Biochemist: A tryptophan stands out at this site, among the helices of a DUF721 domain-containing protein from an Acidobacteriota bacterium. The binder is a nanobody.

The target sequence is MKSVGSVLSQFLDRIASDEEIALIFLSELWPQIVGKDLASKSRPLALRDKRLLLTVPSEIWAKELTQLREMLVHAVNKHWDLSLIEKIDFEVRT

The starting design is QVQLQESGGGLVQAGGSLRLSCAASERTLSLYMVGWFRQGPGKEREFAAAISSSGGSTYYADSVKGRFTISRDNDKNTVYLQMNSLKPDDTAVYYCAAVNTSFEDLWKRPLFYAYWGQGTQVTVSS

Folding the sequences together gives this model.
């Protein structure tokens, strides 16, 4: 029987190695990562090659969040204690 | 939904003091970073002060540092802005705003605040 620590480690390894699974968890936990109000205006759309694509409601939102990109990358990776993403891009969706 | 109501505005002579209050009626403010913004006659809305949800961090615009103090009383669901040494340039409508965020770095950016009060007028005469 695997220990609880071994199961958690295998789970985190799966998130680190499978971007489809990582995107699911990023999307599910987005409010906990960025807060409910920012999560109501942004949503993980895609994750490929450690680039996270977020939807935002307008070009002004995209511009403002671009200035905060390093903060967002840090928050995402710190939440998991993994290097899940390196960059964030934005797509405007109304 | 959070509904915010400012109070405490009024007319005061230069050098005087006022204390503004921002109270929430439907949700506890303890979950929210709260900011005060102001808009003077013919000017754009600008940041004045903000306080983290825990109350552990406070932020001030350079124009008000040392004169304004933001505080919160989560038991009373209220945030206060103590304004001392008021100047005519402080004349504005003052708005409180709130956001549930993990990022205190958003404190000066009005775009990221989700809920806004109606505003209270502060007029500083010379």
């Amino acid at each position: 029987m695997k220990s609880v620590g071994s199961v958690l480690s295998q789970f985190l390894d799966r998130i680190a190695s499978d971007e489809e699974i990582a995107l699911i968890f990023l999307s599910e936990l987005w409010p906990q990562i960025v807060g409910k109000d920012l999560a109501s205006k942004s949503r993980p759309l895609a994750l490929r090659d450690k680039r996270l694509l977020l939807t935002v409601p307008s070009e002004i939102w995209a511009k403002e969040l671009t200035q905060l990109r390093e903060m967002l990358v840090h928050a995402v990776n710190k939440h998991w204690d993994l290097s899940l993403i390196e960059k964030i891009d934005f797509e405007v969706r109304t | 939904q959070v509904q915010l109501q400012e109070s405490g505005g009024g007319l005061v002579q230069a050098g005087g003091s006022l204390r503004l209050s921002c109270a929430a009626s439907e949700r506890t403010l303890s979950l929210y970073m709260v900011g005060w913004f102001r808009q003077g006659p013919g000017k754009e809305r600008e940041f004045a002060a903000a306080i983290s949800s825990s109350g552990g961090s406070t932020y001030y615009a350079d124009s008000v540092k040392g004169r304004f103090t933001i505080s919160r009383d989560n038991d009373k669901n209220t945030v206060y802005l103590q304004m001392n040494s008021l100047k005519p340039d402080d004349t504005a409508v003052y708005y409180c705003a709130a956001v549930n965020t993990s990022f205190e770095d958003l404190w000066k950016r009005p775009l990221f605040y989700a809920y806004w009060g109606q505003g209270t007028q502060v007029t500083v005469s010379s």

Structural biologist: That tryptophan is the target's W61. Numbering runs sequentially along each chain, without an antibody scheme. All structures and effects here come from comparing computed models, not from measurement. The starting nanobody reaches the site through its CDR3 loop, which holds every substituted position unless I say otherwise. Each round builds on the current lead and is compared with it.

Biochemist: Will R109->L let the binder engage the target more strongly?

Structural biologist: No, it is predicted to bind far less strongly. R109 forms a salt bridge with the target's E64, hydrogen-bonds to Q67 and rests against L68. With leucine, no reliable bound arrangement emerges, probably because it can supply neither the charge nor the hydrogen bond.

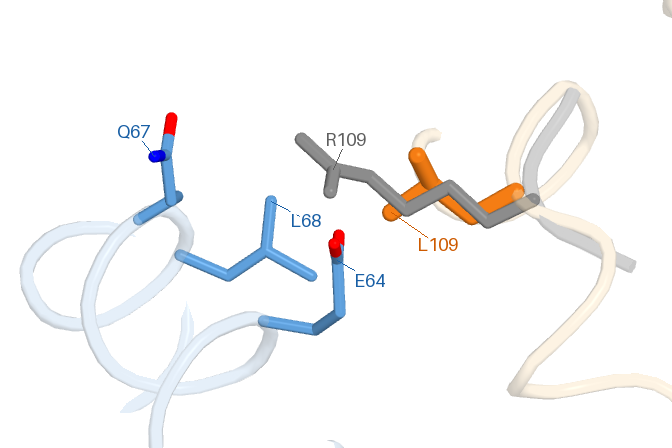
R109->L beside E64, Q67 and L68, with the old side chain gray, the new one orange and target residues blue. Dashes in these pictures mark polar contacts in a single prediction; the discussion ignores those that don't recur across predictions.

Biochemist: Verdict on V99->Y?

Structural biologist: Very detrimental, by prediction. V99 sits against the target's D37, whereas the tyrosine variant has no dependable placement. A large ring may not fit where the compact valine does.

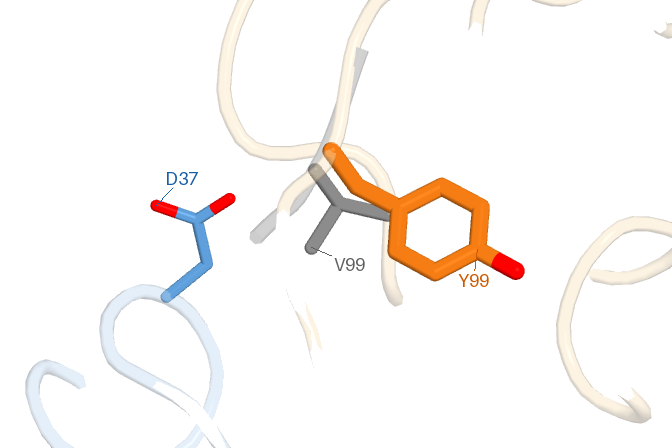
V99->Y next to the target's D37.

Biochemist: Is the V99->I variant worth pursuing for binding?

Structural biologist: Yes, it is predicted to bind better and becomes the current lead. Isoleucine keeps the contact with the target's D37, and the binder's L106 now reaches L38, although its N100 and S102 lose hydrogen bonds to the target backbone. One extra carbon on the same branched shape may seat the loop better.

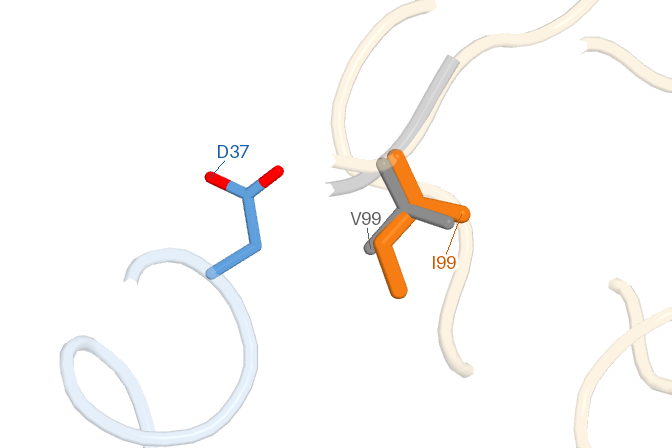
V99->I next to the target's D37.

Biochemist: Is T101->Q bad news for binding?

Structural biologist: Yes, very bad news in the model. T101 only brushes the target's V34 and G35, yet glutamine leaves the complex uncertain. So light a contact doesn't explain that; perhaps the longer side chain disturbs the loop.

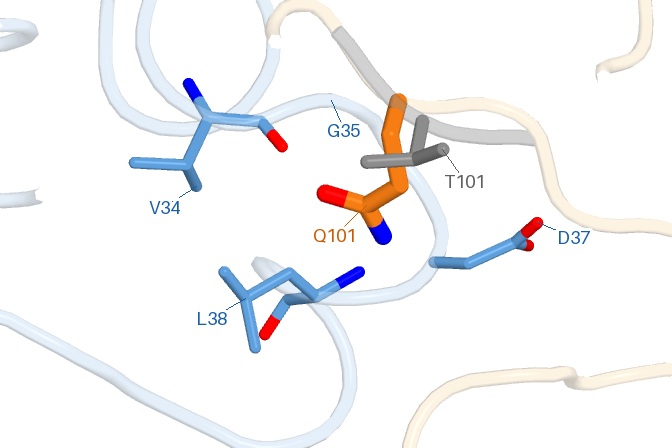
T101->Q near the target's V34, G35, D37 and L38.

Biochemist: Will F103->N strengthen the interaction?

Structural biologist: No, predicted binding is far weaker. F103 covers a hydrophobic patch made of the target's V34, L38, M71, L72 and A75. Asparagine keeps only M71 and hydrogen-bonds to the I33 backbone. Neighbouring binder residues also gain hydrogen bonds, but these apparently cannot replace the lost nonpolar packing.

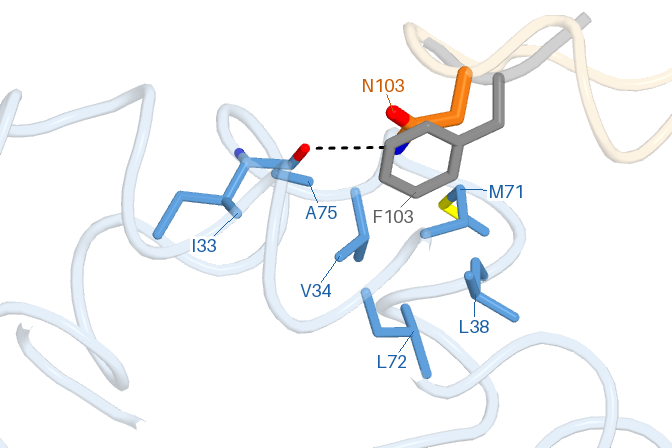
F103->N among the target's I33, V34, L38, M71, L72 and A75.

Biochemist: And the verdict on L106->K?

Structural biologist: The prediction is strongly detrimental. L106 leans on the target's L38, and the lysine variant cannot be docked with confidence. A long, charged side chain is probably unwelcome beside that greasy surface.

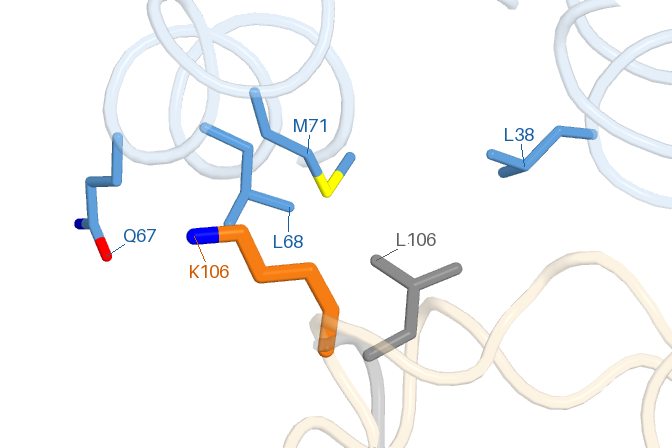
L106->K laid onto the earlier design's pose, near the target's L38, Q67, L68 and M71.

Biochemist: Is F112->W worth pursuing?

Structural biologist: No, it is expected to bind far worse. F112 nestles among the target's L38, W61, E64, L65 and L68. Tryptophan yields no trustworthy complex, which suggests that its larger ring system is hard to accommodate there.

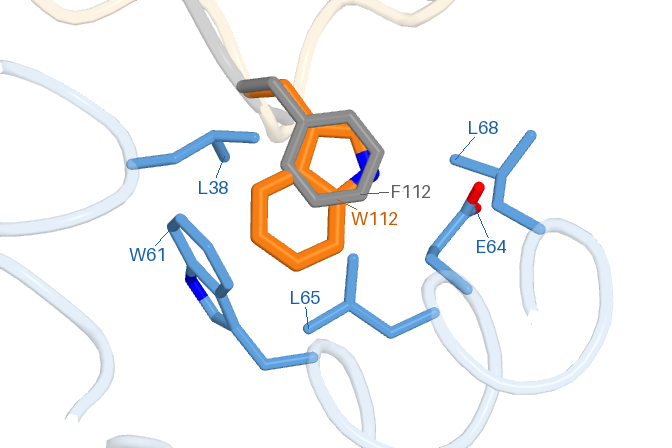
F112->W laid onto the earlier design's pose, among the target's L38, W61, E64, L65 and L68.

Biochemist: Does I99->H spell trouble for binding?

Structural biologist: Yes, serious trouble, as computed. Isoleucine lies against the target's D37, while histidine, like tyrosine before it, gives no settled complex. Both rings could in principle hydrogen-bond to aspartate, so I infer that a compact aliphatic shape matters more here.

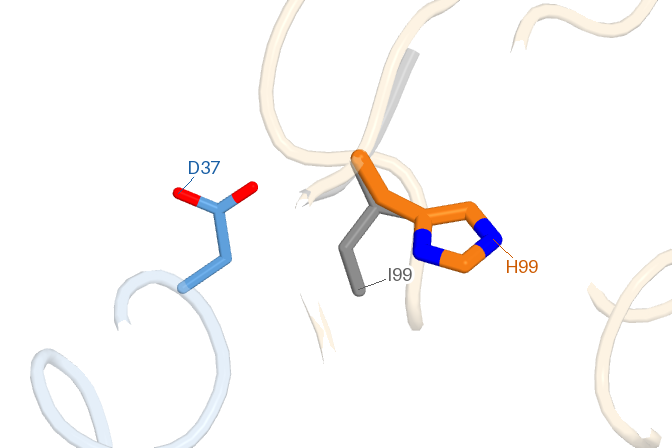
I99->H next to the target's D37.

Biochemist: Will Y32->I + L111->S make the binder hold on more strongly?

Structural biologist: No, far less strongly, the model predicts. The binder's Y32, in CDR1, just grazes the target's D37, while its L111 lies across I60, W61 and E64. The variant has no convincing placement. Losing leucine's hydrophobic cover is a plausible cause, but the two substitutions aren't separated.

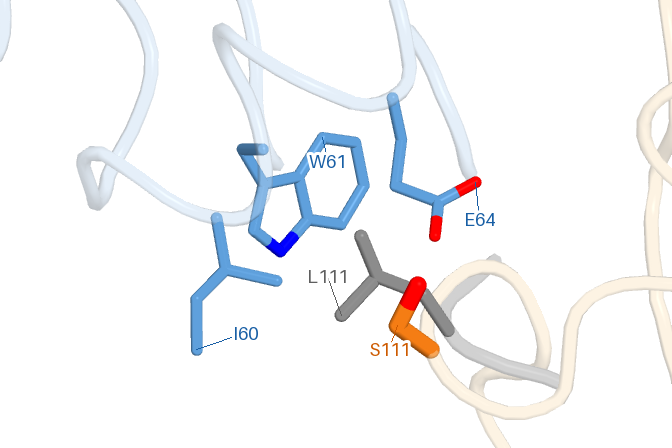
L111->S laid onto the earlier design's pose, by the target's I60, W61 and E64.

Biochemist: What is the verdict on S102->N?

Structural biologist: Beneficial in the prediction, so it joins V99->I in the current lead. Serine only skims the target from Q32 to G35. Asparagine hydrogen-bonds to the backbone of Q32 and I33 and settles against V34. Its amide probably reaches the exposed carbonyls at this helix end more easily than a short hydroxyl does.

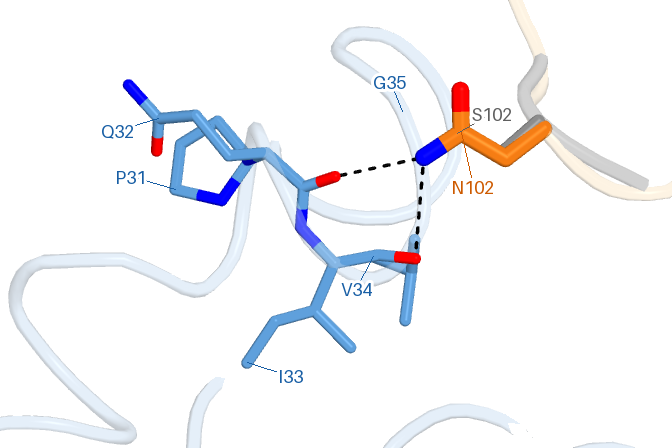
S102->N along the target's P31, Q32, I33, V34 and G35.

Biochemist: Does F103->I merit pursuing?

Structural biologist: Yes, modelled binding is better, and this is now the current lead. Isoleucine keeps the target's V34, M71 and L72 but gives up L38 and A75. The binder's N100 gains hydrogen bonds to the K36 backbone, and its N102 trades the bond to I33 for a main-chain one with V34. Its D105 and L106 lose contact with M71 and L38, respectively. A smaller side chain that stays hydrophobic may let the two backbones pair more closely.

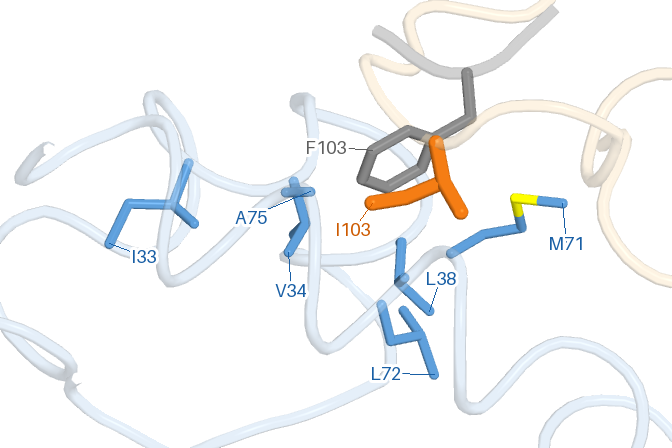
F103->I among the target's I33, V34, L38, M71, L72 and A75.

Biochemist: Is T101->S + N102->Y bad news?

Structural biologist: Yes, predicted binding falls a long way. Serine preserves threonine's hydrogen bond to the target's V34 backbone. Tyrosine lies against Q32, V34 and G35 and keeps the main-chain bond to V34, but loses asparagine's bond to Q32. The binder's I103 also leaves M71, while its A114 gains D37. I suspect the tyrosine, though neither substitution is tested alone.

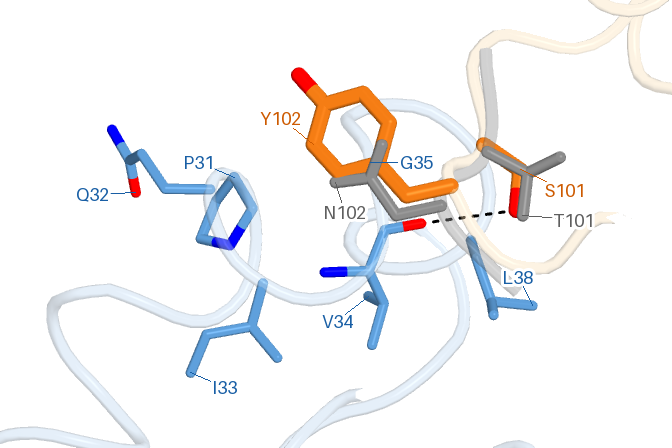
N102->Y + T101->S near the target's P31 to G35 and L38.

Biochemist: Will E104->G + F112->M tighten binding?

Structural biologist: No, it is predicted to be far weaker. E104 touches the target's M71, and F112 sits against W61, E64, L65 and L68. With both replaced, the model finds no credible complex. Glycine could loosen the loop, or flexible methionine could fill the ring's space poorly; this round cannot tell which.

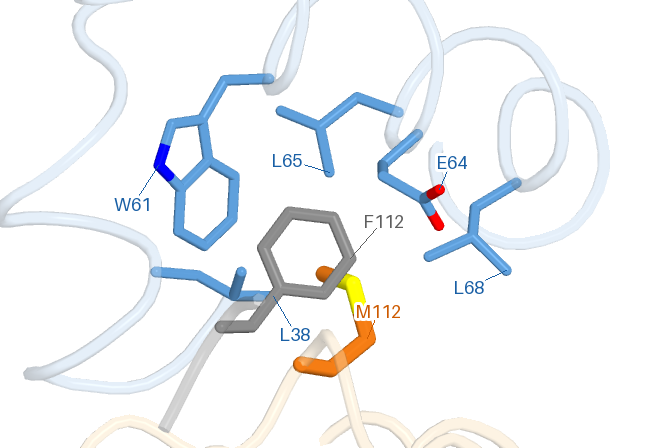
F112->M among the target's L38, W61, E64, L65 and L68.

Biochemist: Your verdict on Y32->S?

Structural biologist: Neutral by prediction, so the current lead stays. This CDR1 tyrosine has only a glancing contact with the target's D37, and serine has no steady one. The ring seems dispensable, which points toward L111->S as the trouble in the earlier pair, although that involved isoleucine at 32 and an older lead.

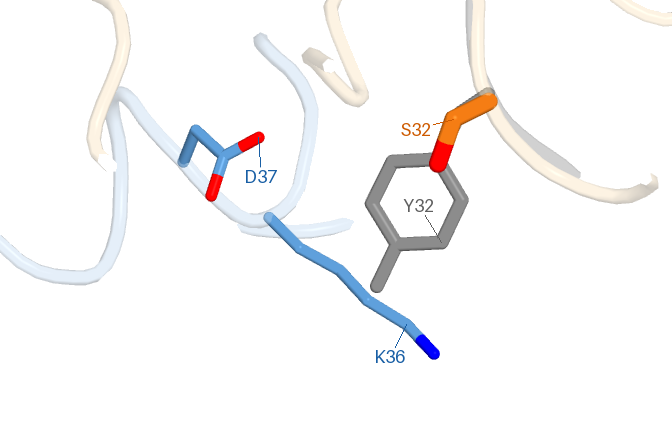
Y32->S near the target's K36 and D37.

Biochemist: Is the N102->P variant one to pursue?

Structural biologist: No, it is predicted to bind worse. Proline still touches the target's V34 but loses the hydrogen bonds to Q32 and V34, as one might expect without a side-chain amide or backbone NH. The binder's N100 also loses its main-chain bond with D37. Hydrophobic contacts shift, with gains at the target's L38 and M71 and losses at L68 and L72, which apparently doesn't compensate.

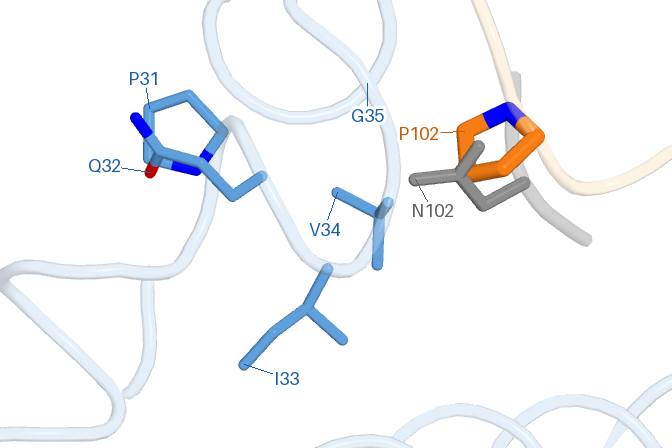
N102->P along the target's P31, Q32, I33, V34 and G35.

Biochemist: Is L106->S + Y115->I bad news for binding?

Structural biologist: No, the prediction is good news, and both enter the current lead. L106 rests on the target's L68, whereas serine scarcely meets L38 or L68. Y115 grazes D37, and isoleucine makes no lasting contact. The binder's I103 and F112 now both reach L38, while its R109 leaves L68. A small residue at 106 may make room for that repacking, as lysine would not, but neither substitution can be credited separately.

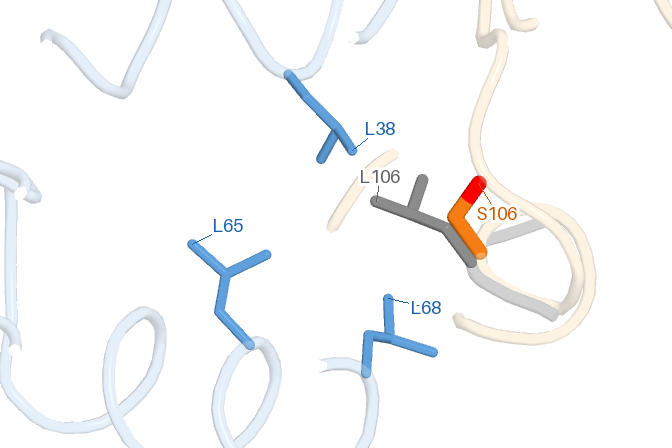
L106->S near the target's L38, L65 and L68.

Biochemist: On this lead, will F112->W engage the target more strongly?

Structural biologist: No, less strongly, according to the model, though this time a complex does form. Tryptophan retains the target's L38, W61, L65 and L68 and hydrogen-bonds to E64. Elsewhere the binder gains contacts with I33 and L68, but its I103 loses L38, its R109 loses packing against Q67, and its L111 loses I60. The bigger ring seems to displace its neighbours.

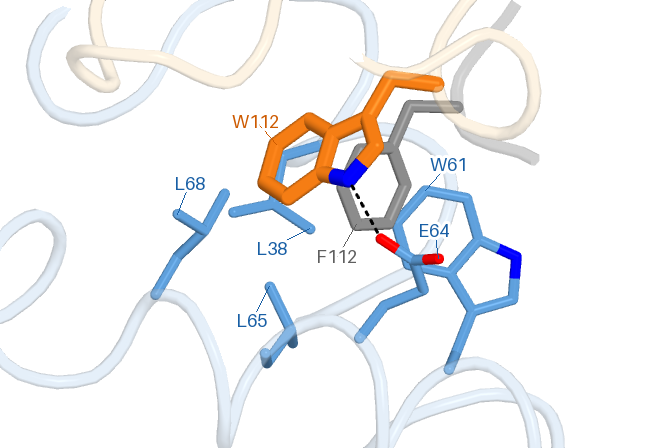
F112->W among the target's L38, W61, E64, L65 and L68.

Biochemist: Verdict on I103->L + L111->P?

Structural biologist: Highly detrimental, as modelled. I103 contacts the target's V34, L38, M71 and L72, and L111 covers I60, W61 and E64. The variant has no reliable bound arrangement. Proline, which constrains the backbone and shortens the side chain, looks the harsher change, but leucine's different branching could also contribute.

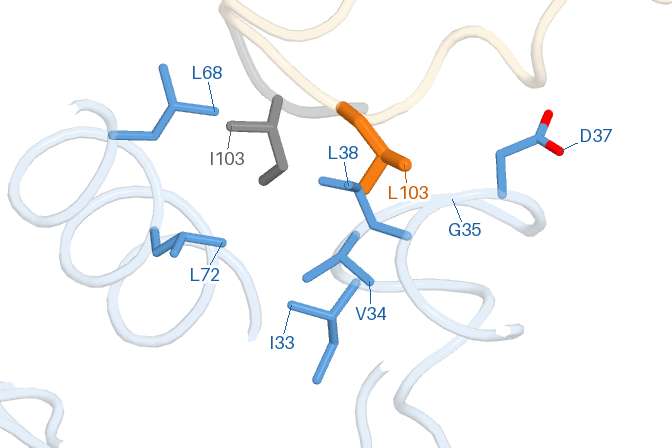
I103->L laid onto the earlier design's pose, near the target's V34, L38, L68 and L72.

Biochemist: Is D105->E worth pursuing?

Structural biologist: Not for binding, which is predicted to be about unchanged, so it isn't kept. Both acids lie at the fringe of the target's L68 and M71, and the extra methylene finds no new partner.

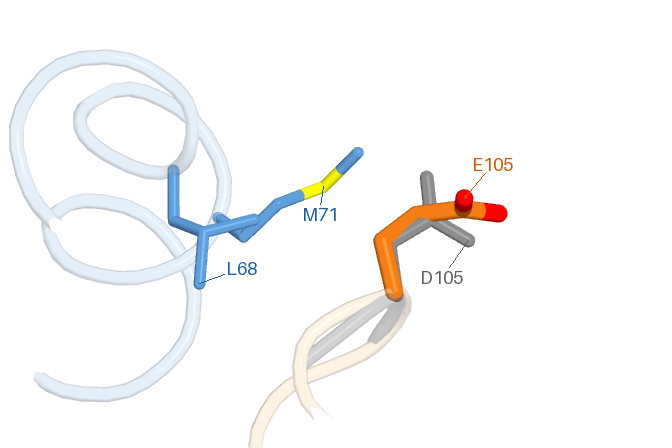
D105->E near the target's L68 and M71.

Biochemist: Which design is best overall?

Structural biologist: The one carrying V99->I + S102->N + F103->I + L106->S + Y115->I. It is predicted to bind far better than the starting design, with a confidently modelled interface.

Its sequence is QVQLQESGGGLVQAGGSLRLSCAASERTLSLYMVGWFRQGPGKEREFAAAISSSGGSTYYADSVKGRFTISRDNDKNTVYLQMNSLKPDDTAVYYCAAINTNIEDSWKRPLFYAIWGQGTQVTVSS

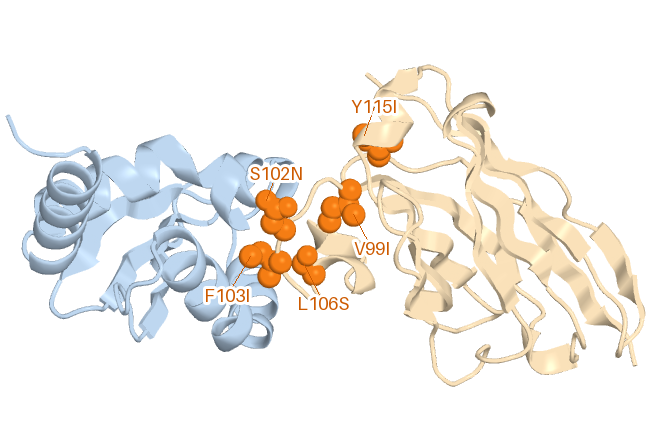
The whole final complex, with the target pale blue, the binder pale orange and the side chains that differ from the start as orange spheres.

Biochemist: So what does this target want from a binder?

Structural biologist: The predictions favor a CDR3 that combines fitted hydrophobic side chains with hydrogen bonds to the target's backbone. The binder's I103 covers the patch of V34, L38, M71 and L72. Its F112 fits among L38, W61, L65 and L68, and its L111 lies over I60 and W61, although 111 is only ever changed alongside another position. On the polar side, its N100 bonds to K36 and D37, its N102 to Q32 and V34, and its R109 supplies a positive charge for E64. Position 99 suits a compact, branched aliphatic residue, preferably isoleucine.

The models disfavor rings at 99, glutamine at 101, proline at 102, polar asparagine at 103, lysine at 106, leucine in place of R109 and tryptophan at 112. The binder's peripheral positions 32 and 105 show some tolerance, and serine at 106 is favored when paired with isoleucine at 115.